The target is a thioredoxin family protein from Flavobacterium.

Target sequence: MKQLKTFFFIVITMSLCSASSISGGNDELVIVKKAKDTNKYIAVYFSGSDWCSICHVFKKEFVEQKEIATILGTDYVYYNADFPQRKKLAKEIAITNDAIAEKLNPNGIFPLLVIADENLNVRKIITKVMGYDKGLLALKASVKK

Starting minibinder sequence: MKELRELLESVENYIEIVERGLIFDSRVLLRRIRAVPDRRIRRHFERIFRRRMKRVRRAKSLRERKRESLKALREMRREAKRFLG

Predicted complex (target, then binder):
């Protein structure tokens, strides 16, 4: 009687862990796979393209500046997660952006440039208020070594 | 009341964010309001949200947007604290 209860408990625990891993896998995001394959951190720019005027300012003054864009394109897996309020995104893009924001921007703050590792752990947040020089230094310092 | 405490925490964080000159997506705030299970409390915050966010969307400057956002968030903070005791 003792052995039967103990055996049953062990089997249930192992099954639940396995089922949860299989059914709940979100590790297949394209940016996560790319980060693992290229040994780079992920840089996500969060924008509200049709409502966030300060996002356009940050994009022009930082994200699109030549040196910044080069670092983002070569030293990071770069993604622009856009969150429009008037236009609709394709369903798959909207689902992807929501999944990314759940990990990297759960409070919906704009604009942000978020640096994350390949497991979607936040390593650095770069904001407009830091200014160009501090933002550039933070971006350079956060490159995966 | 877990969801109402989570709403209060979000509102307090948003006050700090807006004070620093950043913007929040009002749809995230609405989703957190809608997660409150008590219908009377949920409807109360939905009414505040509709009234206040209309003014935020109509703001013609970043300064006006900041001012109206803080008014909205401070009302929500006050009301959340009242319901939590």
């Amino acid at each position: 009687m003792k052995q039967l209860k103990t055996f049953f408990f062990i089997v249930i625990t192992m099954s639940l862990c396995s089922a949860s891993s299989i059914s709940g896998g979100n590790d297949e995001l394209v940016i996560v796979k790319k980060a693992k394959d290229t040994n780079k951190y992920i840089a996500v720019y969060f924008s509200g393209s049709d409502w966030c005027s300060i996002c356009h300012v940050f994009k022009k003054e930082f994200v699109e500046q030549k040196e910044i864009a080069t670092i983002l394109g070569t030293d990071y897996v770069y993604y622009n997660a856009d969150f429009p309020q008037r236009k609709k995104l394709a369903k798959e893009i909207a689902i992807t952006n929501d999944a990314i924001a759940e990990k990297l921007n759960p409070n919906g703050i704009f604009p942000l440039l978020v640096i994350a590792d390949e497991n979607l752990n936040v390593r650095k947040i770069i904001t407009k208020v830091m200014g160009y020089d501090k933002g550039l230094l933070a971006l350079k310092a956060s490159v995966k070594k | 009341m877990k969801e109402l405490r989570e709403l209060l925490e979000s509102v307090e964080n948003y006050i700090e964010i807006v004070e620093r000159g950043l913007i929040f997506d009002s749809r995230v705030l609405l989703r957190r309001i809608r997660a409150v299970p008590d219908r009377r409390i949920r409807r109360h915050f939905e009414r505040i949200f509709r009234r206040r966010m209309k003014r935020v969307r109509r703001a013609k400057s970043l300064r006006e947007r900041k001012r109206e956002s803080l008014k909205a968030l401070r009302e929500m903070r006050r009301e959340a604290k009242r319901f939590l005791g």

Every structure and binding outcome described here is a computational prediction, not a measurement.

Trial 1 swaps binder Tyr14 to Leu, and computed binding goes down. In the starting design, this helix 1 tyrosine rests against target Asn107 and Ile109 and hydrogen-bonds to the Asn107 backbone. Leucine's side chain cannot make that bond, but the variant has no reliable placement on the target, so the cause is uncertain. The starting sequence remains the working design.

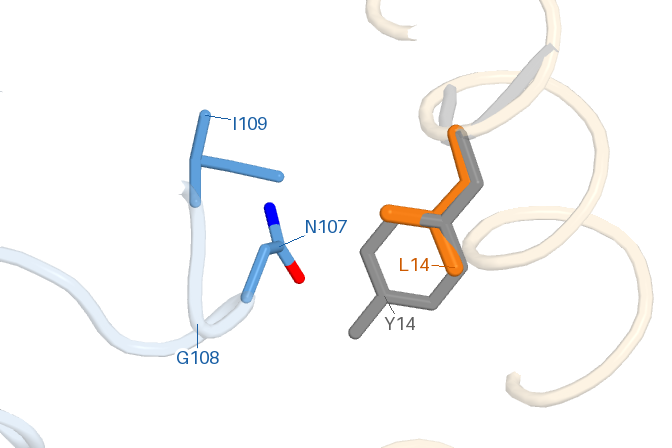
Tyr14 to Leu on the earlier pose, with the old side chain gray, the new one orange, and target Asn107, Gly108 and Ile109 blue. Throughout, dashed lines are the polar contacts of just the one model drawn; the description keeps to bonds found in a majority of the models.

Trial 2 changes binder Arg27 to His, for a predicted loss. From helix 2, arginine hydrogen-bonds to the backbone of target Phe83 and Pro84 and lies against Gln85. The shorter histidine may be unable to reach this loop, though the variant's pose is too uncertain to confirm that. Arg27 stays.

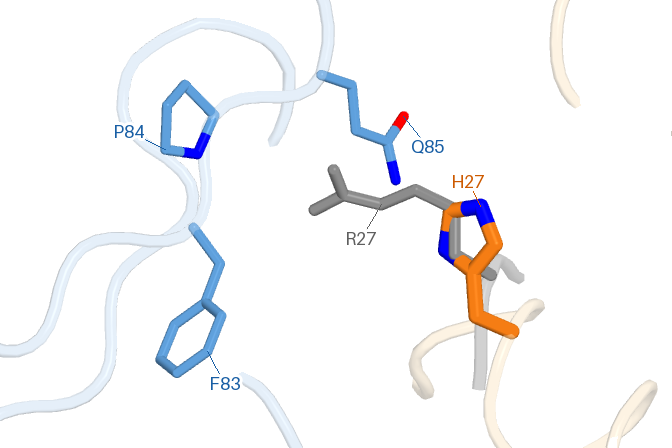
Arg27 to His, with target Phe83, Pro84 and Gln85.

Trial 3 pairs Asn13 to Thr with Arg65 to Ala, and the modelled interface improves greatly. Binder position 13, in helix 1, only grazes target Asn107 with either side chain. In helix 4, Arg65 brushes target Trp51, while alanine makes no lasting contact. These marginal contacts do not explain the gain, and neither swap can be credited alone. Both enter the working design.

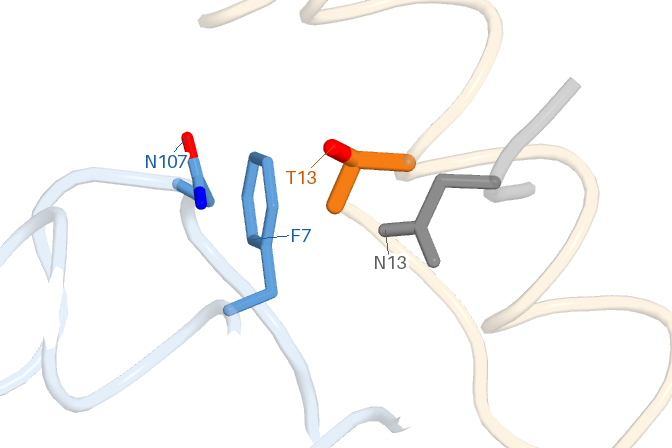
Asn13 to Thr, with target Phe7 and Asn107.

In trial 4, binder Val28 to Trp has a negative predicted effect. Valine, in helix 2, sits against target Asn107. Tryptophan also reaches target Phe83, Gly108 and Phe110 and hydrogen-bonds to the Pro106 backbone, while binder Asp25 gains a bond to target Gln85. The added contacts do not account for the loss, although fitting a bulky ring among these loops may carry a cost. Val28 is retained.

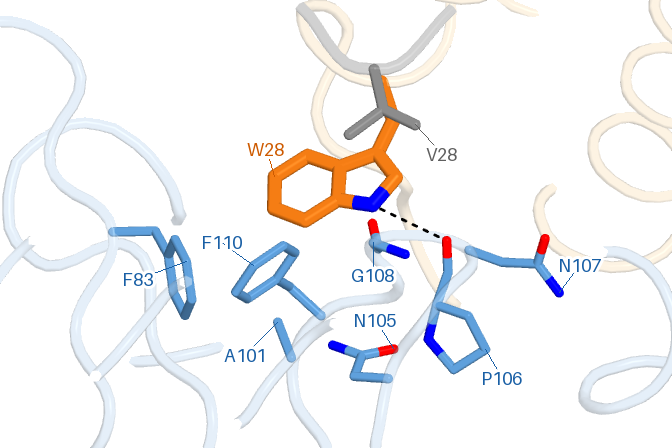
Val28 to Trp, with target residues including Phe83, Pro106, Asn107, Gly108 and Phe110.

Trial 5 combines Ile23 to Val and Arg27 to Tyr; computed binding goes down sharply. Ile23, in a binder loop, nestles against target Trp51, Cys52, Ile54 and Phe110, and shares a backbone-to-backbone hydrogen bond with Phe110. Valine offers less nonpolar surface, and tyrosine lacks arginine's array of hydrogen-bond donors. Either could matter, but the variant cannot be placed with confidence. Neither swap is kept.

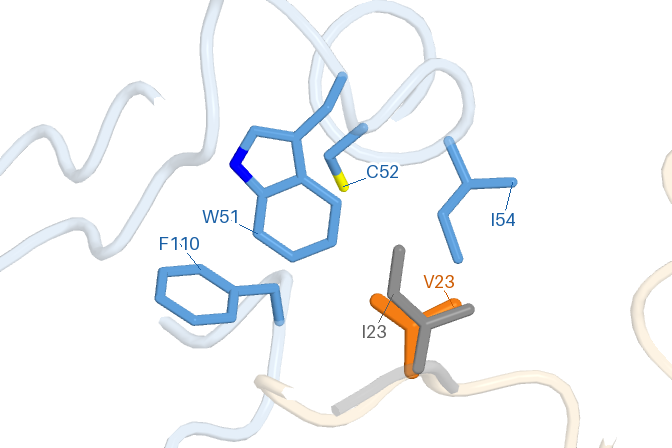
Ile23 to Val on the earlier pose, with target Trp51, Cys52, Ile54 and Phe110.

Trial 6 swaps binder Ile23 to Lys, leaving computed binding about the same. Lysine keeps the contacts with target Trp51, Cys52 and Ile54 and the backbone bond to Phe110, but no longer packs against Phe110. Its long hydrocarbon stem probably stands in for much of isoleucine's surface. The working design keeps Ile23.

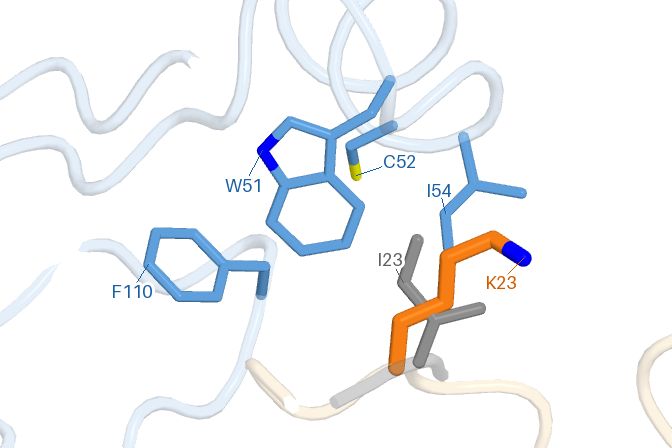
Ile23 to Lys, with target Trp51, Cys52, Ile54 and Phe110.

With Ile23 to Glu and Arg27 to Lys in trial 7, the modelled interface deteriorates. Glutamate gives up packing with target Trp51 and Phe110, keeps the Phe110 backbone bond, and adds hydrogen bonds to the Ser53 and Ile54 backbone. Lysine holds the bond to target Pro84 but loses Phe83 and Gln85. Its single amine may bridge this loop less well than arginine's broad guanidinium group, though the two swaps cannot be separated. Both are dropped.

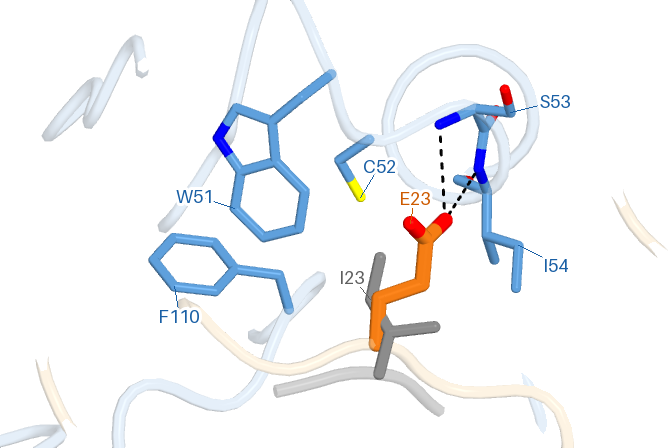
Ile23 to Glu, with target Trp51, Cys52, Ser53, Ile54 and Phe110.

Trial 8 changes binder Arg20 to Glu, and the predicted effect is roughly neutral. Either side chain at this helix 1 position only skims target Val129. Tolerance of a charge reversal suggests a peripheral site with no strong electrostatic partner. The working design is unchanged.

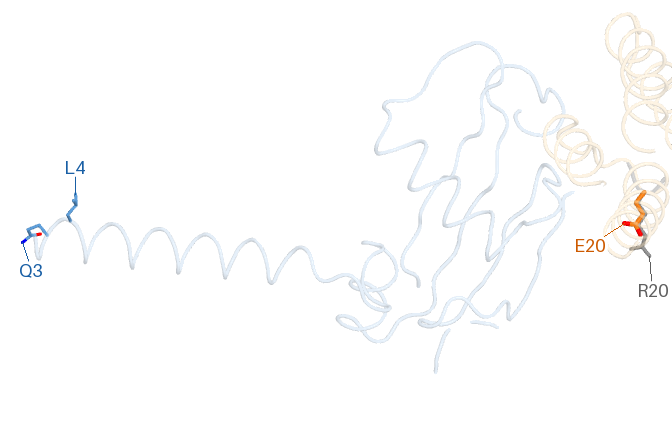
Arg20 to Glu, with target Gln3 and Leu4.

Trial 9, binder Gly21 to Leu, gives a large predicted loss. The glycine sits in the loop after helix 1 and hardly meets target Ile54, and the leucine variant finds no dependable pose. Glycine allows backbone angles that other residues disfavor, so it may shape the loop that presents binder residues 22 to 25. Gly21 stays.

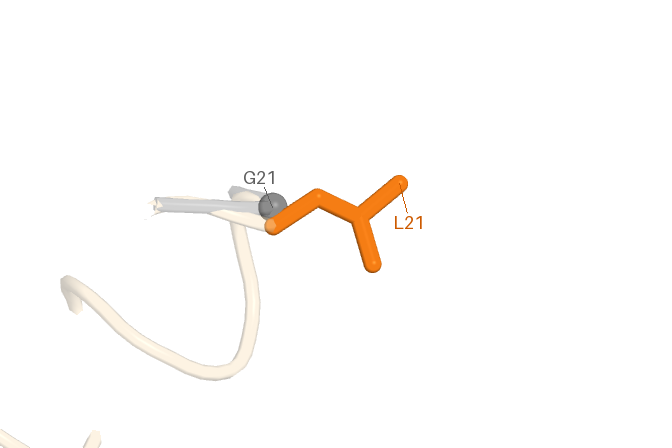
Gly21 to Leu, with no target residue near enough to be drawn.

Trial 10 joins Ile23 to Phe with Arg27 to Ser, and the modelled interface deteriorates severely. No trustworthy pose emerges, so the new contacts are unknown. A rigid ring may fit poorly where isoleucine meets target Trp51, Cys52 and Ile54, and serine is probably too short to reach the backbone of target Phe83 and Pro84. Both swaps are set aside.

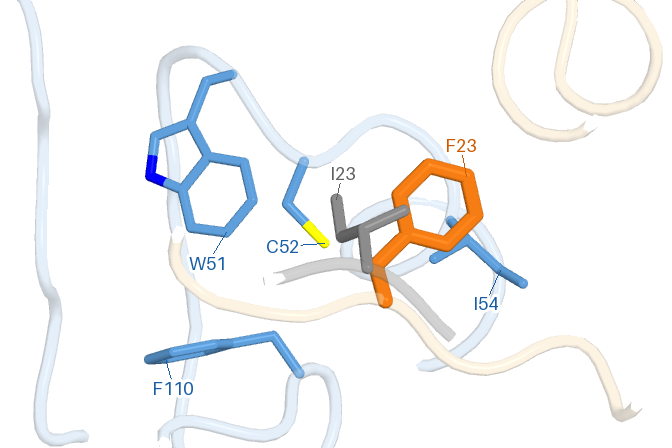
Ile23 to Phe, with target Trp51, Cys52, Ile54 and Phe110.

For Ile17 to Tyr and Ser61 to Asn in trial 11, the predicted effect is negative. Binder position 17, in helix 1, leans on target Ile109 before and after, while binder loop position 61 has no persistent contact in either form. The contacts leave the loss unexplained, though tyrosine's bulk is one possible cause. Neither swap carries forward.

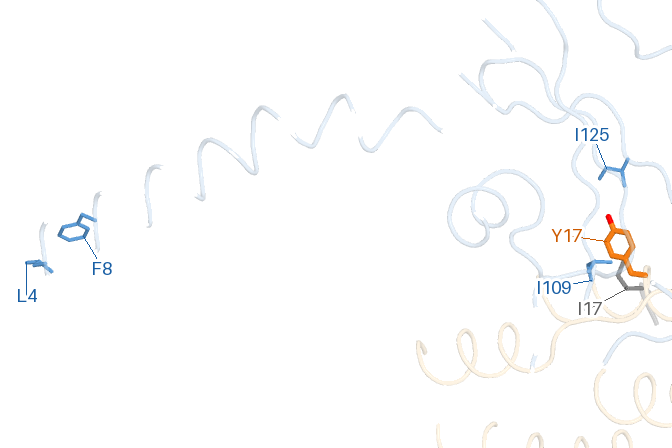
Ile17 to Tyr, with target Leu4, Phe8, Ile109 and Ile125.

Trial 12 swaps binder Ile23 to Gln, and computed binding goes up. Glutamine loses packing with target Trp51 and Phe110 but stays against Cys52 and Ile54, keeps the Phe110 backbone bond, and adds a hydrogen bond to the Ile54 backbone. Binder Asp25 also gains a bond to target Gln85. A neutral amide plausibly suits the exposed backbone where the target's loop turns into a helix. Gln23 joins the working design.

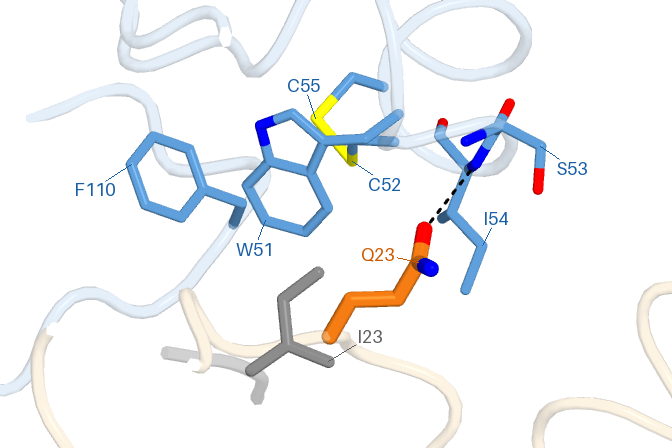
Ile23 to Gln, with target Trp51, Cys52, Ser53, Ile54, Cys55 and Phe110.

Trial 13 brings Arg20 to Ala together with Arg27 to Ile, for a large predicted loss. Binder position 20 still just brushes target Val129. Ile27, however, makes no stable contact, giving up arginine's bonds to target Phe83 and Pro84 and its packing with Gln85. That is the likelier cause, although neither swap is tested alone. Both are discarded.

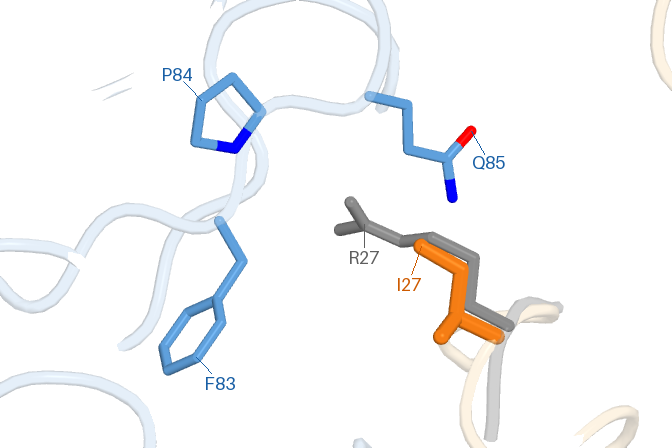
Arg27 to Ile, with target Phe83, Pro84 and Gln85.

In trial 14, with Ile17 to Ala and Arg20 to Glu, the modelled interface improves. Alanine keeps the contact with target Ile109 and adds Phe8, while glutamate lightly touches target Lys5 as well as Val129. Binder Tyr14 also picks up packing against target Ile109. A smaller residue at 17 may let helix 1 settle more comfortably. Glu20 alone is neutral in trial 8, but in a different background, so the credit stays with the pair. Both enter the working design.

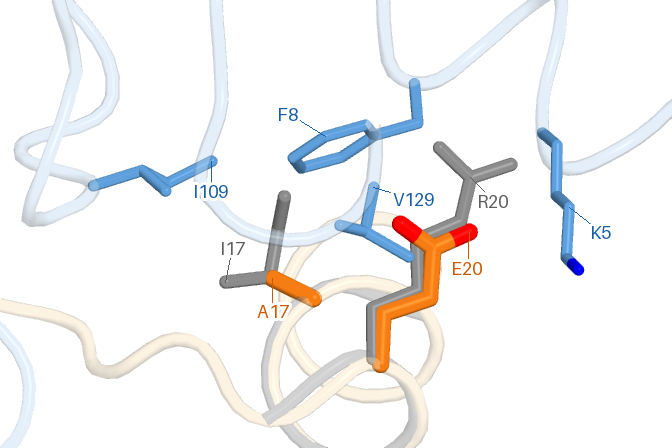
Ile17 to Ala and Arg20 to Glu, with the old binder laid onto the new pose beside target Lys5, Phe8, Ile109 and Val129.

Trial 15 swaps binder Tyr14 to Leu, and the predicted effect is positive. Leucine lies against target Asn107 and Ile109 without tyrosine's bond to the Asn107 backbone. Binder Ser10 gains a hydrogen bond to target Asn107 as binder Arg32 loses its bond and packing there, and binder Val28 now meets target Gly108. The same swap gives a predicted loss in trial 1, so its value appears to depend on the changes adopted since, perhaps those nearby in helix 1. Leu14 is kept.

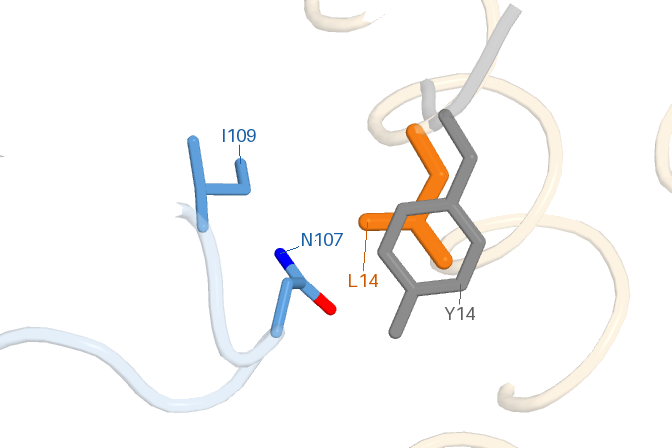
Tyr14 to Leu, with target Asn107 and Ile109.

Trial 16 combines Leu14 to Thr and Leu22 to Trp, and computed binding goes down steeply. The smaller threonine scarcely reaches target Asn107 and Ile109. In the binder loop, tryptophan keeps leucine's contact with target Ile109, spreads onto Phe110, Thr127 and Val129, and hydrogen-bonds to the Pro111 backbone. Lost packing at 14, crowding at 22, or both may outweigh these additions. Both leucines stay.

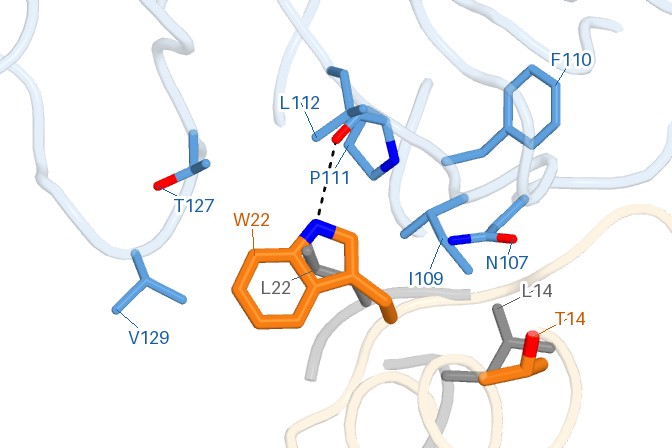
Leu22 to Trp and Leu14 to Thr, with target Asn107, Ile109, Phe110, Pro111, Leu112, Thr127 and Val129.

The best design overall is the working design from trial 15, a large predicted gain over the start with a confidently modelled interface. It carries Asn13 to Thr, Tyr14 to Leu, Ile17 to Ala, Arg20 to Glu, Ile23 to Gln and Arg65 to Ala.

Final sequence: MKELRELLESVETLIEAVEEGLQFDSRVLLRRIRAVPDRRIRRHFERIFRRRMKRVRRAKSLREAKRESLKALREMRREAKRFLG

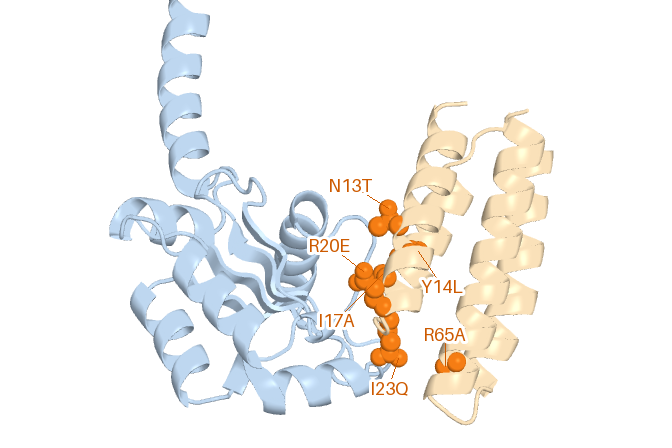
The final complex, with the target pale blue, the binder pale orange, and side chains that differ from the start as orange spheres.

The predictions favor a binder that hydrogen-bonds to this target's exposed backbone and surrounds target Ile109 with modest nonpolar side chains, here Leu14, Ala17 and Leu22. Target Asn107 takes a hydrogen bond from binder Ser10 and packing from Thr13, Leu14 and Val28. In the binder loop, Gln23 and Asp25 pair backbone to backbone with target Phe110 and Gly108, respectively. Position 23 does best with a neutral amide, which in the final model bonds to the backbone of target Ser53 and Ile54. Binder Asp25 rests against target Trp51 and Phe110 and bonds to Gln85. Helix 2 supplies long hydrogen-bond donors: Arg27 for the backbone of target Phe83 and Pro84, and Arg32 for that of target Pro106.

The predictions disfavor every variant that replaces binder Arg27, as well as leucine in place of Gly21. Variants with large aromatics at binder positions 17, 22, 23 or 28 also fare worse, though only the swap at 28 is tested alone. Compact packing and well-placed hydrogen bonds are expected to serve better here than added bulk, even when that bulk touches more of the target.